The target is a CYTH domain-containing protein from Myxococcia.

Target sequence: MGTEIERKFLVDVARLPREALREGSRFVQGYLSLSPTVRVRVSERPGLPTEAWITVKGPGGLMRAEYEYAIPVEDARAMVLLCVASLRKTRFRVLVGDHVWDLDQYHDRYEGLWIAEIELDEPDEDFTRPPWITDEVTDDPAYTNAAIALGSLPTPTR

Starting nanobody, numbered sequentially along the chain: QVQLQESGGGLVQPGGSLRLSCSASGSFSSISNMGWYRQALGKQRELVANIAIAGITAYIDSVKGRFTISRDNAKNMVYLQMNSLKPEDTAVYFCNADLYNEENVFELYDYWGQGTQVTVSS

Co-folded model of the target and the binder:
């Protein structure tokens, strides 16, 4: 049984360093279930093999149970078509201090939305705050990827 | 290329009901998801309900129990039955359809109707 400890922040895109936006991975992720979360993800990065995963997540914000398994890519592509909600995003991995951040750029109906995520070993672990993060949204249910995929978050002002 | 046409909007008193319909036409093999979004004056567009080809549905909390989404895959139609309407439901309602390329799921084609006005008068 795995546990994910994760904090989420909104992003001031104007302050992102150019280097952070290189070599991103493209994700498409669909939700077969929203409660509990059952997610299928296909990830693609130029020059690397396509990967696919199925993930079951427990409830919560900061700390959540997480069960994740590699699955065949062809199965994942078919499973995405069965999902009730889906999203596309590009993920950049950015090192700040001793932590790697997942910097997500959302696409389609949420073009312009960016969310930064940091996975922690402990709930109260200290970390270097990059200058490009703003409001913390860890416990805001509107900013879960499931809610974003469903389109529950109002579209951001452009 | 897909065209979406909404119908069924109108003026209704609080507590009343409306049924929105949306037809999809054009060149396509199948539509993965269909849904309804709404945009009130001065506000951002928000999801109301979504329905997958297999019939799985999802709703925002403010409409659960009052609105019901359904689809007829043979006719490429989606419907939104809206009961117990409230003034805060007043908005332009847009039909949405998503098509994925099965061979490349990163190619998403999403289509929108022009919208239909629903007004719940006080």
């Amino acid at each position: 049984m795995g546990t994910e400890i994760e904090r989420k922040f909104l992003v001031d895109v104007a302050r992102l360093p150019r280097e952070a936006l290189r070599e991103g991975s493209r994700f498409v992720q669909g939700y077969l279930s929203l409660s509990p979360t059952v997610r299928v993800r296909v990830s693609e990065r130029p020059g690397l093999p396509t990967e696919a995963w199925i993930t079951v997540k427990g409830p919560g914000g900061l700390m959540r149970a997480e069960y994740e398994y590699a699955i065949p890519v062809e199965d994942a592509r078919a499973m995405v078509l069965l999902c009730v909600a889906s999203l596309r995003k590009t993920r950049f991995r950015v090192l700040v201090g001793d932590h790697v951040w997942d910097l997500d750029q959302y696409h389609d109906r949420y073009e312009g939305l960016w969310i930064a995520e940091i996975e922690l070993d402990e709930p109260d672990e200290d970390f270097t705050r990059p200058p490009w993060i703003t409001d913390e949204v860890t416990d805001d249910p509107a900013y879960t990827n499931a809610a974003i995929a469903l389109g529950s978050l109002p579209t951001p002002t452009r | 290329q897909v065209q979406l046409q909404e119908s069924g909007g109108g003026l209704v008193q609080p507590g009343g009901s409306l049924r929105l319909s949306c037809s999809a036409s054009g060149s396509f093999s199948s539509i993965s998801n269909m849904g309804w979004y709404r945009q009130a004056l001065g506000k951002q567009r928000e999801l109301v309900a979504n329905i997958a080809i297999a019939g799985i549905t999802a709703y925002i909390d403010s409409v659960k129990g009052r609105f019901t989404i359904s689809r007829d895959n043979a006719k490429n139609m989606v419907y939104l039955q809206m009961n117990s309407l409230k003034p805060e439901d007043t908005a332009v309602y847009f039909c949405n359809a998503d098509l994925y390329n099965e061979e490349n799921v990163f190619e998403l084609y999403d289509y929108w109707g022009q919208g239909t006005q629903v007004t719940v008068s006080s």

Nothing was assayed; all structures and effects on binding are predictions.

Trial 1 tried Ile53Leu/Phe106Leu in the nanobody's CDR2 and CDR3, and predicted binding dropped. Both positions stayed hydrophobic, although 106 lost its aromatic ring. Neither the starting design nor the variant could be placed reliably on the target, so contacts offered no explanation.

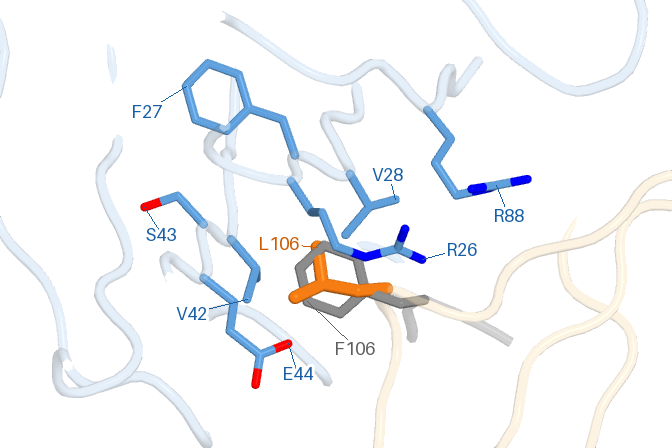
Phe106Leu near target Phe27, Val28 and Val42, with the old side chain gray, the new one orange and target residues blue. Dashes in these pictures mark polar contacts in a single prediction; the text counts only contacts that most of the models share.

In trial 2, the Tyr100Trp/Phe106Ile variant was predicted to bind more weakly than the starting design. One CDR3 ring grew and another gave way to a branched chain, but the binding mode remained uncertain.

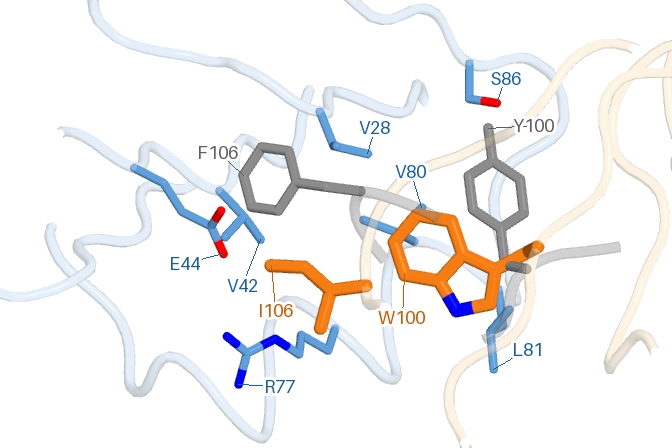
Tyr100Trp/Phe106Ile with target Val28, Val80 and Leu81.

In trial 3, Asn33Asp/Tyr59Phe/Phe106His lost to the starting design on predicted affinity. It put a charge in CDR1, removed a CDR2 hydroxyl and made a CDR3 ring more polar. Again, there was no dependable pose to interpret.

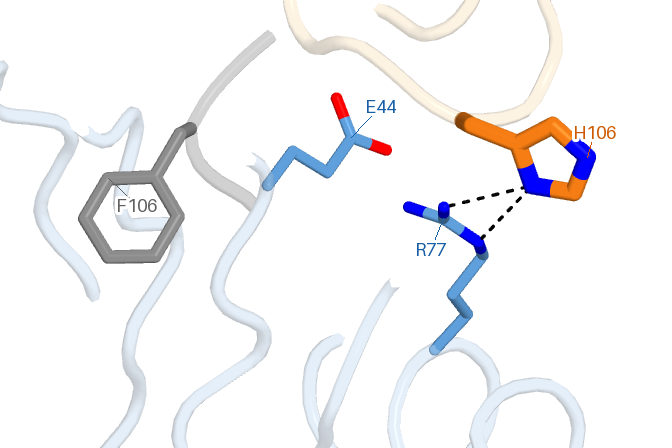
Phe106His with target Glu44 and Arg77, the old binder laid onto the new pose.

According to the model, trial 4's Ile31Leu/Leu108Lys probably boosted affinity, and it became the best design so far. A credible pose emerged, in which CDR3 Lys108 lay against target Arg88 and formed a salt bridge with the target's loop residue Asp108. CDR1 Leu31 made no consistent contact. The charge pair was thus the likelier contributor, though neither mutation was tested alone.

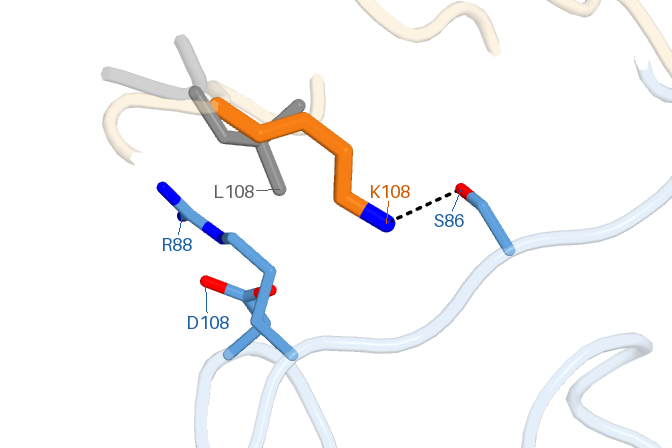
Leu108Lys with target Ser86, Arg88 and Asp108.

Introduced in trial 5, Ser32Asn/Asp110Glu produced a predicted gain in binding and was carried forward. CDR1 Asn32 kept serine's hydrogen bond to the backbone of target Leu81, and CDR3 Glu110 kept aspartate's salt bridge with target Arg109. Binder Phe106 lost a backbone hydrogen bond to target Arg88. The longer side chains may have reached their partners more comfortably, but the contacts alone did not explain the gain.

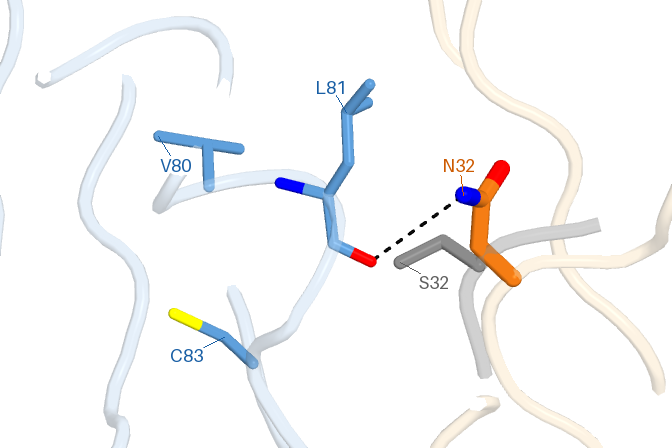
Ser32Asn with target Val80, Leu81 and Cys83.

The reading of trial 6, Asn33Met/Ile56Phe, was a large predicted loss of affinity. Binder Asn33 had hydrogen-bonded to the backbone of target Cys83 and Val84, and both it and CDR2 Ile56 had rested against Val84. Met33 and Phe56 instead met target Leu150 and Leu34, respectively. Binder Asn32, Tyr37 and Asn50 lost their existing hydrogen bonds, although others formed. The larger side chains may have fitted poorly around Val84.

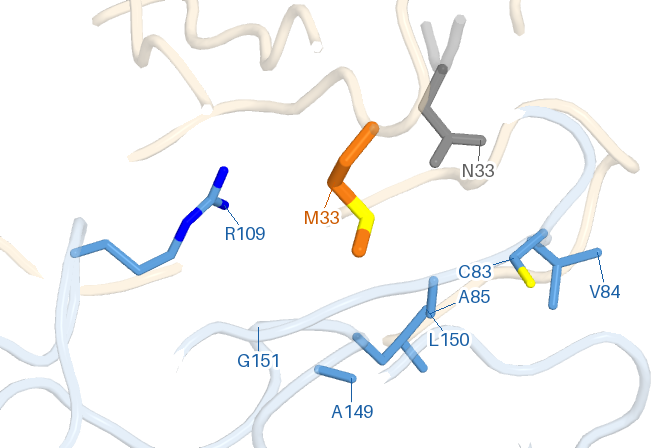
Asn33Met with target Cys83, Val84 and Leu150.

Trial 7 tried Asn33Val alone; modelled binding rose, and the mutation was kept. Valine gave up asparagine's backbone hydrogen bonds but stayed against target Val84, suggesting that a compact nonpolar contact was worth more there. Elsewhere, binder Phe106 regained its backbone bond to target Arg88, and binder Lys108 traded a hydrogen bond to target Ser86 for the salt bridge with Asp108.

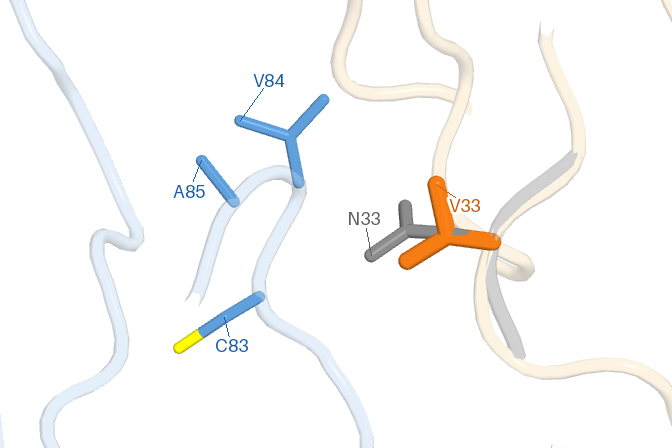
Asn33Val with target Cys83, Val84 and Ala85.

In trial 8, the Tyr100Phe/Lys108Leu/Glu110Asp variant was predicted to bind far more weakly than the best design so far, and its pose became unreliable. Binder Tyr100 had covered target Val80 and Leu81 and hydrogen-bonded to Ser86, while Lys108 and Glu110 had each made a salt bridge. Removing the lysine's charge was a plausible cause, but the three mutations could not be separated.

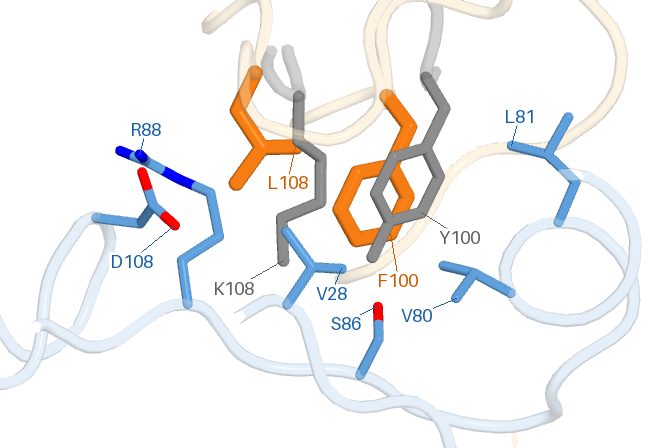
Tyr100Phe and Lys108Leu with target Val80, Leu81, Ser86 and Asp108.

In trial 9, Asn50Val/Asp98Ile/Tyr100Phe won on predicted affinity and became the best design so far. CDR2 Val50 gave up a hydrogen bond to the backbone of target Val84 and only grazed Val84 and Leu150. CDR3 Ile98 lost aspartate's faint contact with target Arg109. Phe100 stayed on the target's helical Val80 and Leu81 and still touched Ser86, whose hydrogen bonding passed from the tyrosine to binder Lys108. Having fewer polar groups to strip of water may have helped, but the credit belonged to the set.

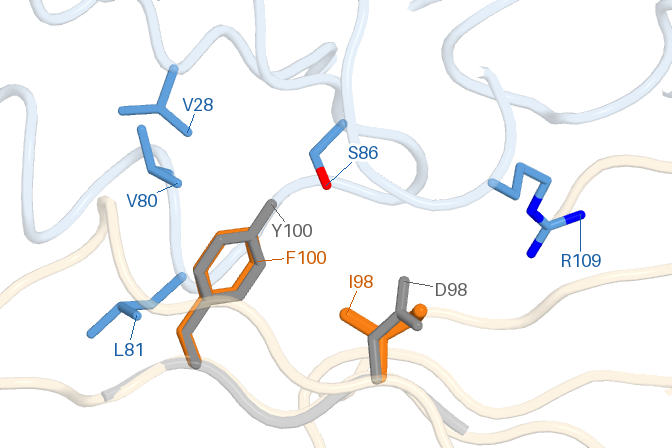
Asp98Ile and Tyr100Phe with target Val80, Leu81, Ser86 and Arg109.

By the model's estimate, Phe106Ile in trial 10 probably lowered affinity. The CDR3 phenylalanine had spanned target Arg26, Phe27, Val28, Val42 and Glu44, all in strands. Isoleucine reached only Val28 and Glu44, and neighboring binder Val105 lost its contact with Val28. A regained backbone bond to target Arg88 did not compensate, suggesting that this surface needed a broad, flat ring.

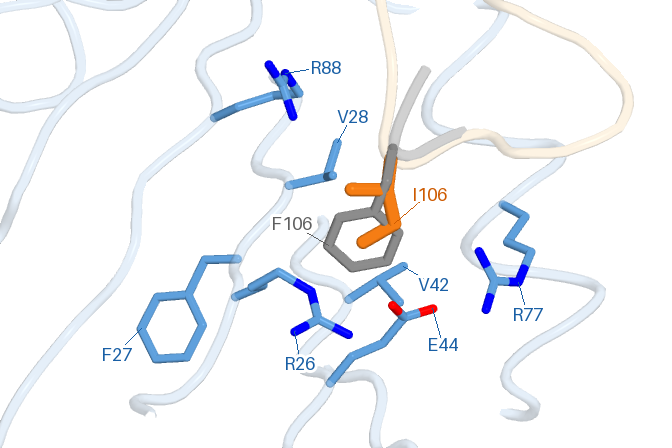
Phe106Ile with target Arg26, Phe27, Val28, Val42 and Glu44.

Introduced in trial 11, Ala58Val/Glu110Ser produced a large loss in predicted binding. Val58, in CDR2, pressed against target Leu34, Val84 and Leu150, which alanine had only brushed. Ser110 could not keep the salt bridge with target Arg109 and touched Pro154 instead. The pose shifted toward new contacts with target Pro156, and framework Tyr37 let go of Arg109. Losing both holds on that arginine probably outweighed the added packing.

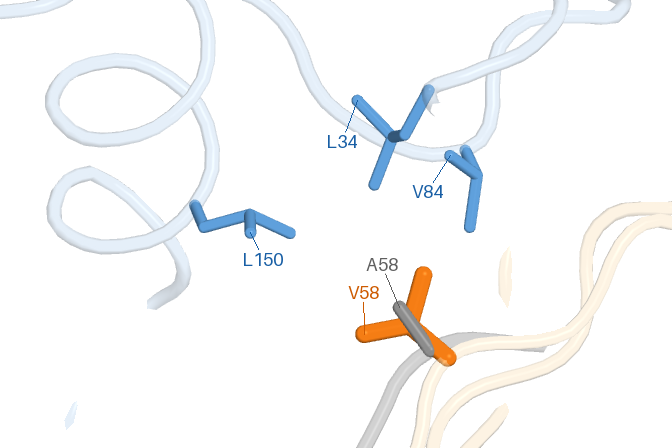
Ala58Val with target Leu34, Val84 and Leu150.

For trial 12, Val33Asn/Val50Asn/Lys108Leu, the model pointed to a probable loss of affinity. Both asparagines recovered their hydrogen bonds to the target backbone around Val84. Leu108 leaned on target Arg88 but could form neither lysine's salt bridge with Asp108 nor its hydrogen bonds to Ser86. The result agreed with the earlier preference for Val33 and suggested, without isolating it, that the lysine mattered.

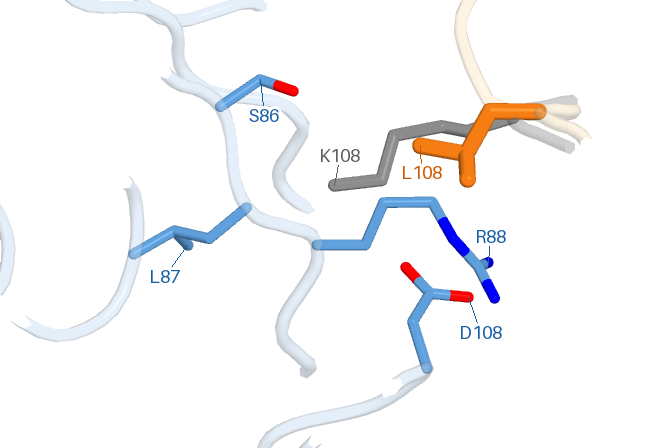
Lys108Leu with target Ser86, Arg88 and Asp108.

Trial 13 tried Ala58Glu, and predicted binding held about steady, so alanine stayed. Glutamate made fuller contact with target Leu34, Val84 and Leu150, perhaps offset by the cost of placing a charge beside nonpolar residues. This tolerance of a larger side chain hinted that Glu110Ser had caused the loss in trial 11, though branched valine might have behaved differently.

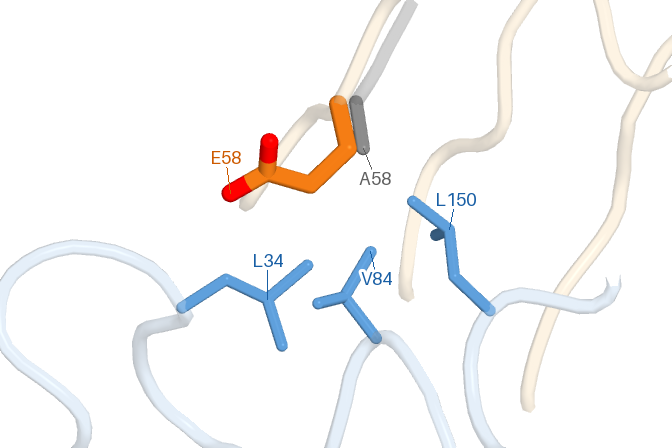
Ala58Glu with target Leu34, Val84 and Leu150.

In trial 14, the Ile98Met/Phe100Leu variant was computed to bind more weakly than the best design so far. Neither residue at binder position 98 made lasting contact with the target. Leu100 still met target Val80 and Leu81 but no longer reached Ser86, making the lost ring the likelier cause.

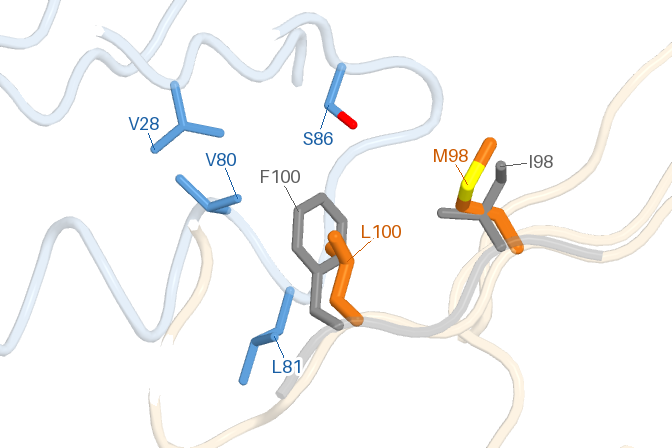
Ile98Met/Phe100Leu with target Val80, Leu81 and Ser86.

In trial 15, Ala58Pro/Phe100Val/Val105Thr lost heavily on predicted affinity, and no trustworthy pose remained. Binder Val105 had nestled among target Val28, Arg77, Val80 and Leu81. Threonine would have brought a hydroxyl into that largely nonpolar site, Val100 offered less surface than the ring, and Pro58 may have strained the CDR2 backbone. Any of these could have contributed.

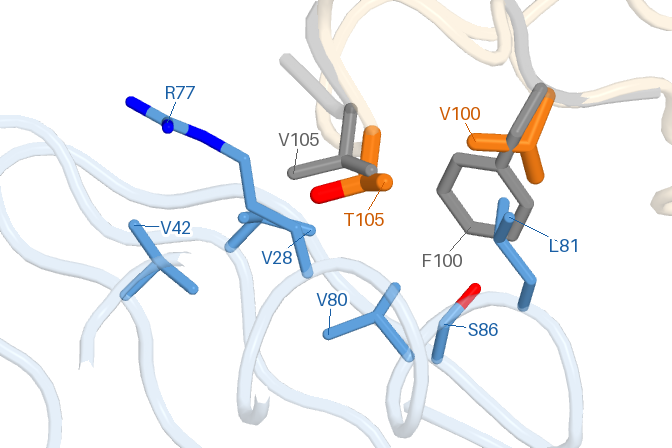
Phe100Val and Val105Thr with target Val28, Val80 and Leu81, the variant laid onto the earlier design's pose.

According to the model, trial 16's Ile53Phe/Phe106Ile probably lowered affinity sharply, and the binder could no longer be placed with confidence. Ile53 had only skimmed target Leu81 and Leu82. Since Phe106Ile alone had cost less, the bulky ring at 53 apparently added to the loss, perhaps by crowding that helix.

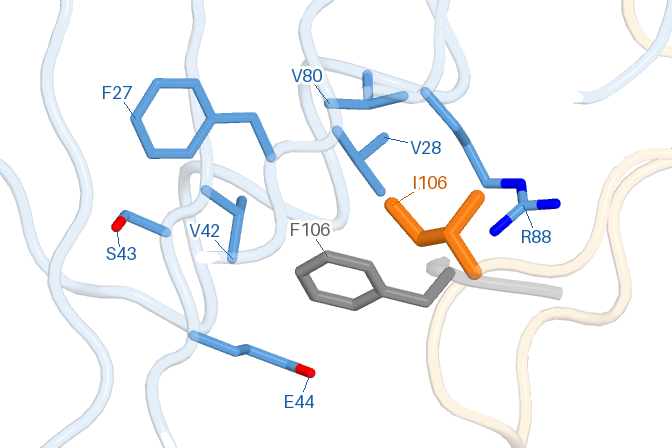
Phe106Ile with target Phe27, Val28, Val42 and Glu44.

Introduced in trial 17, Asn96Asp/Phe106Ser produced a predicted loss in binding. CDR3 Asp96, like asparagine, only brushed target Arg109 and formed no salt bridge. Ser106 replaced the ring's broad coverage with slight contacts to target Val28 and Arg88. Binder Val105 also lost Val28, and binder Lys108 lost its salt bridge, suggesting that the ring helped seat the surrounding loop.

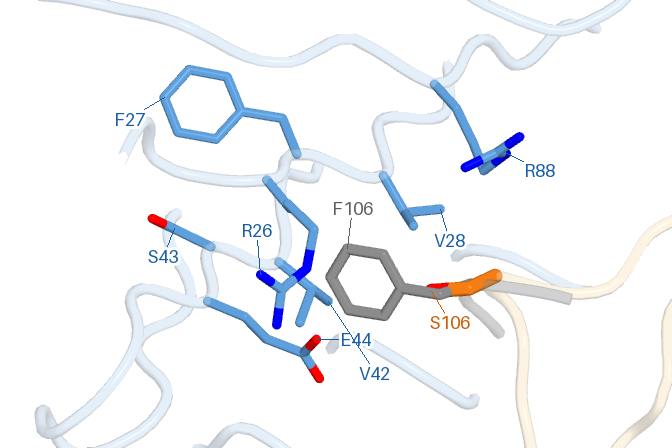
Phe106Ser with target Phe27, Val28, Val42 and Arg88.

The best design overall came from trial 9 and carried Ile31Leu/Ser32Asn/Asn33Val/Asn50Val/Asp98Ile/Tyr100Phe/Leu108Lys/Asp110Glu. It had a confidently modelled interface and was predicted to bind far better than the starting design.

Final sequence: QVQLQESGGGLVQPGGSLRLSCSASGSFSSLNVMGWYRQALGKQRELVAVIAIAGITAYIDSVKGRFTISRDNAKNMVYLQMNSLKPEDTAVYFCNAILFNEENVFEKYEYWGQGTQVTVSS

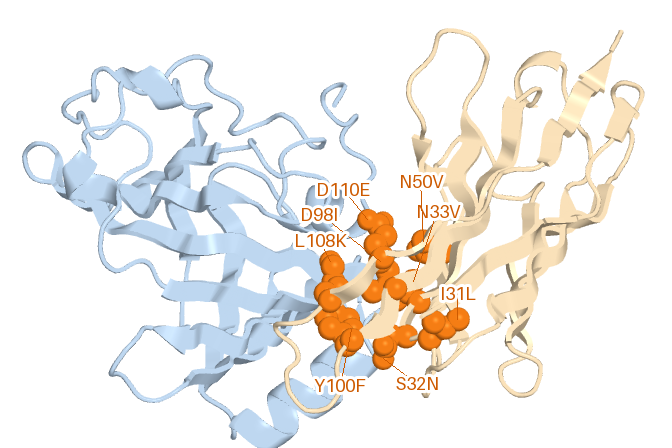
The final complex, with the target pale blue, the binder pale orange and side chains that differ from the start as orange spheres.

For this target, the predictions favored a largely nonpolar CDR3 contact surface. Binder Phe106 covered the strands around target Val28 and Val42, Phe100 lay on helical Val80 and Leu81, and Val105 touched both regions. Around target Val84, they favored compact nonpolar side chains, most clearly binder Val33, accompanied by Ala52 and Ile56.

They also favored two charged anchors: binder Lys108 facing target Asp108 and Ser86, and binder Glu110 facing target Arg109, which framework Tyr37 also held. Binder Asn32 supplied a hydrogen bond to the backbone of target Leu81.

The clearest change to avoid was replacing Phe106. Variants combining several mutations also argued against aliphatic residues at binder position 100, uncharged residues at 108 or 110, and added bulk at 33, 53 or 56. Neither extra contact at 58 nor restored hydrogen bonds at 33 and 50 came with better predicted binding.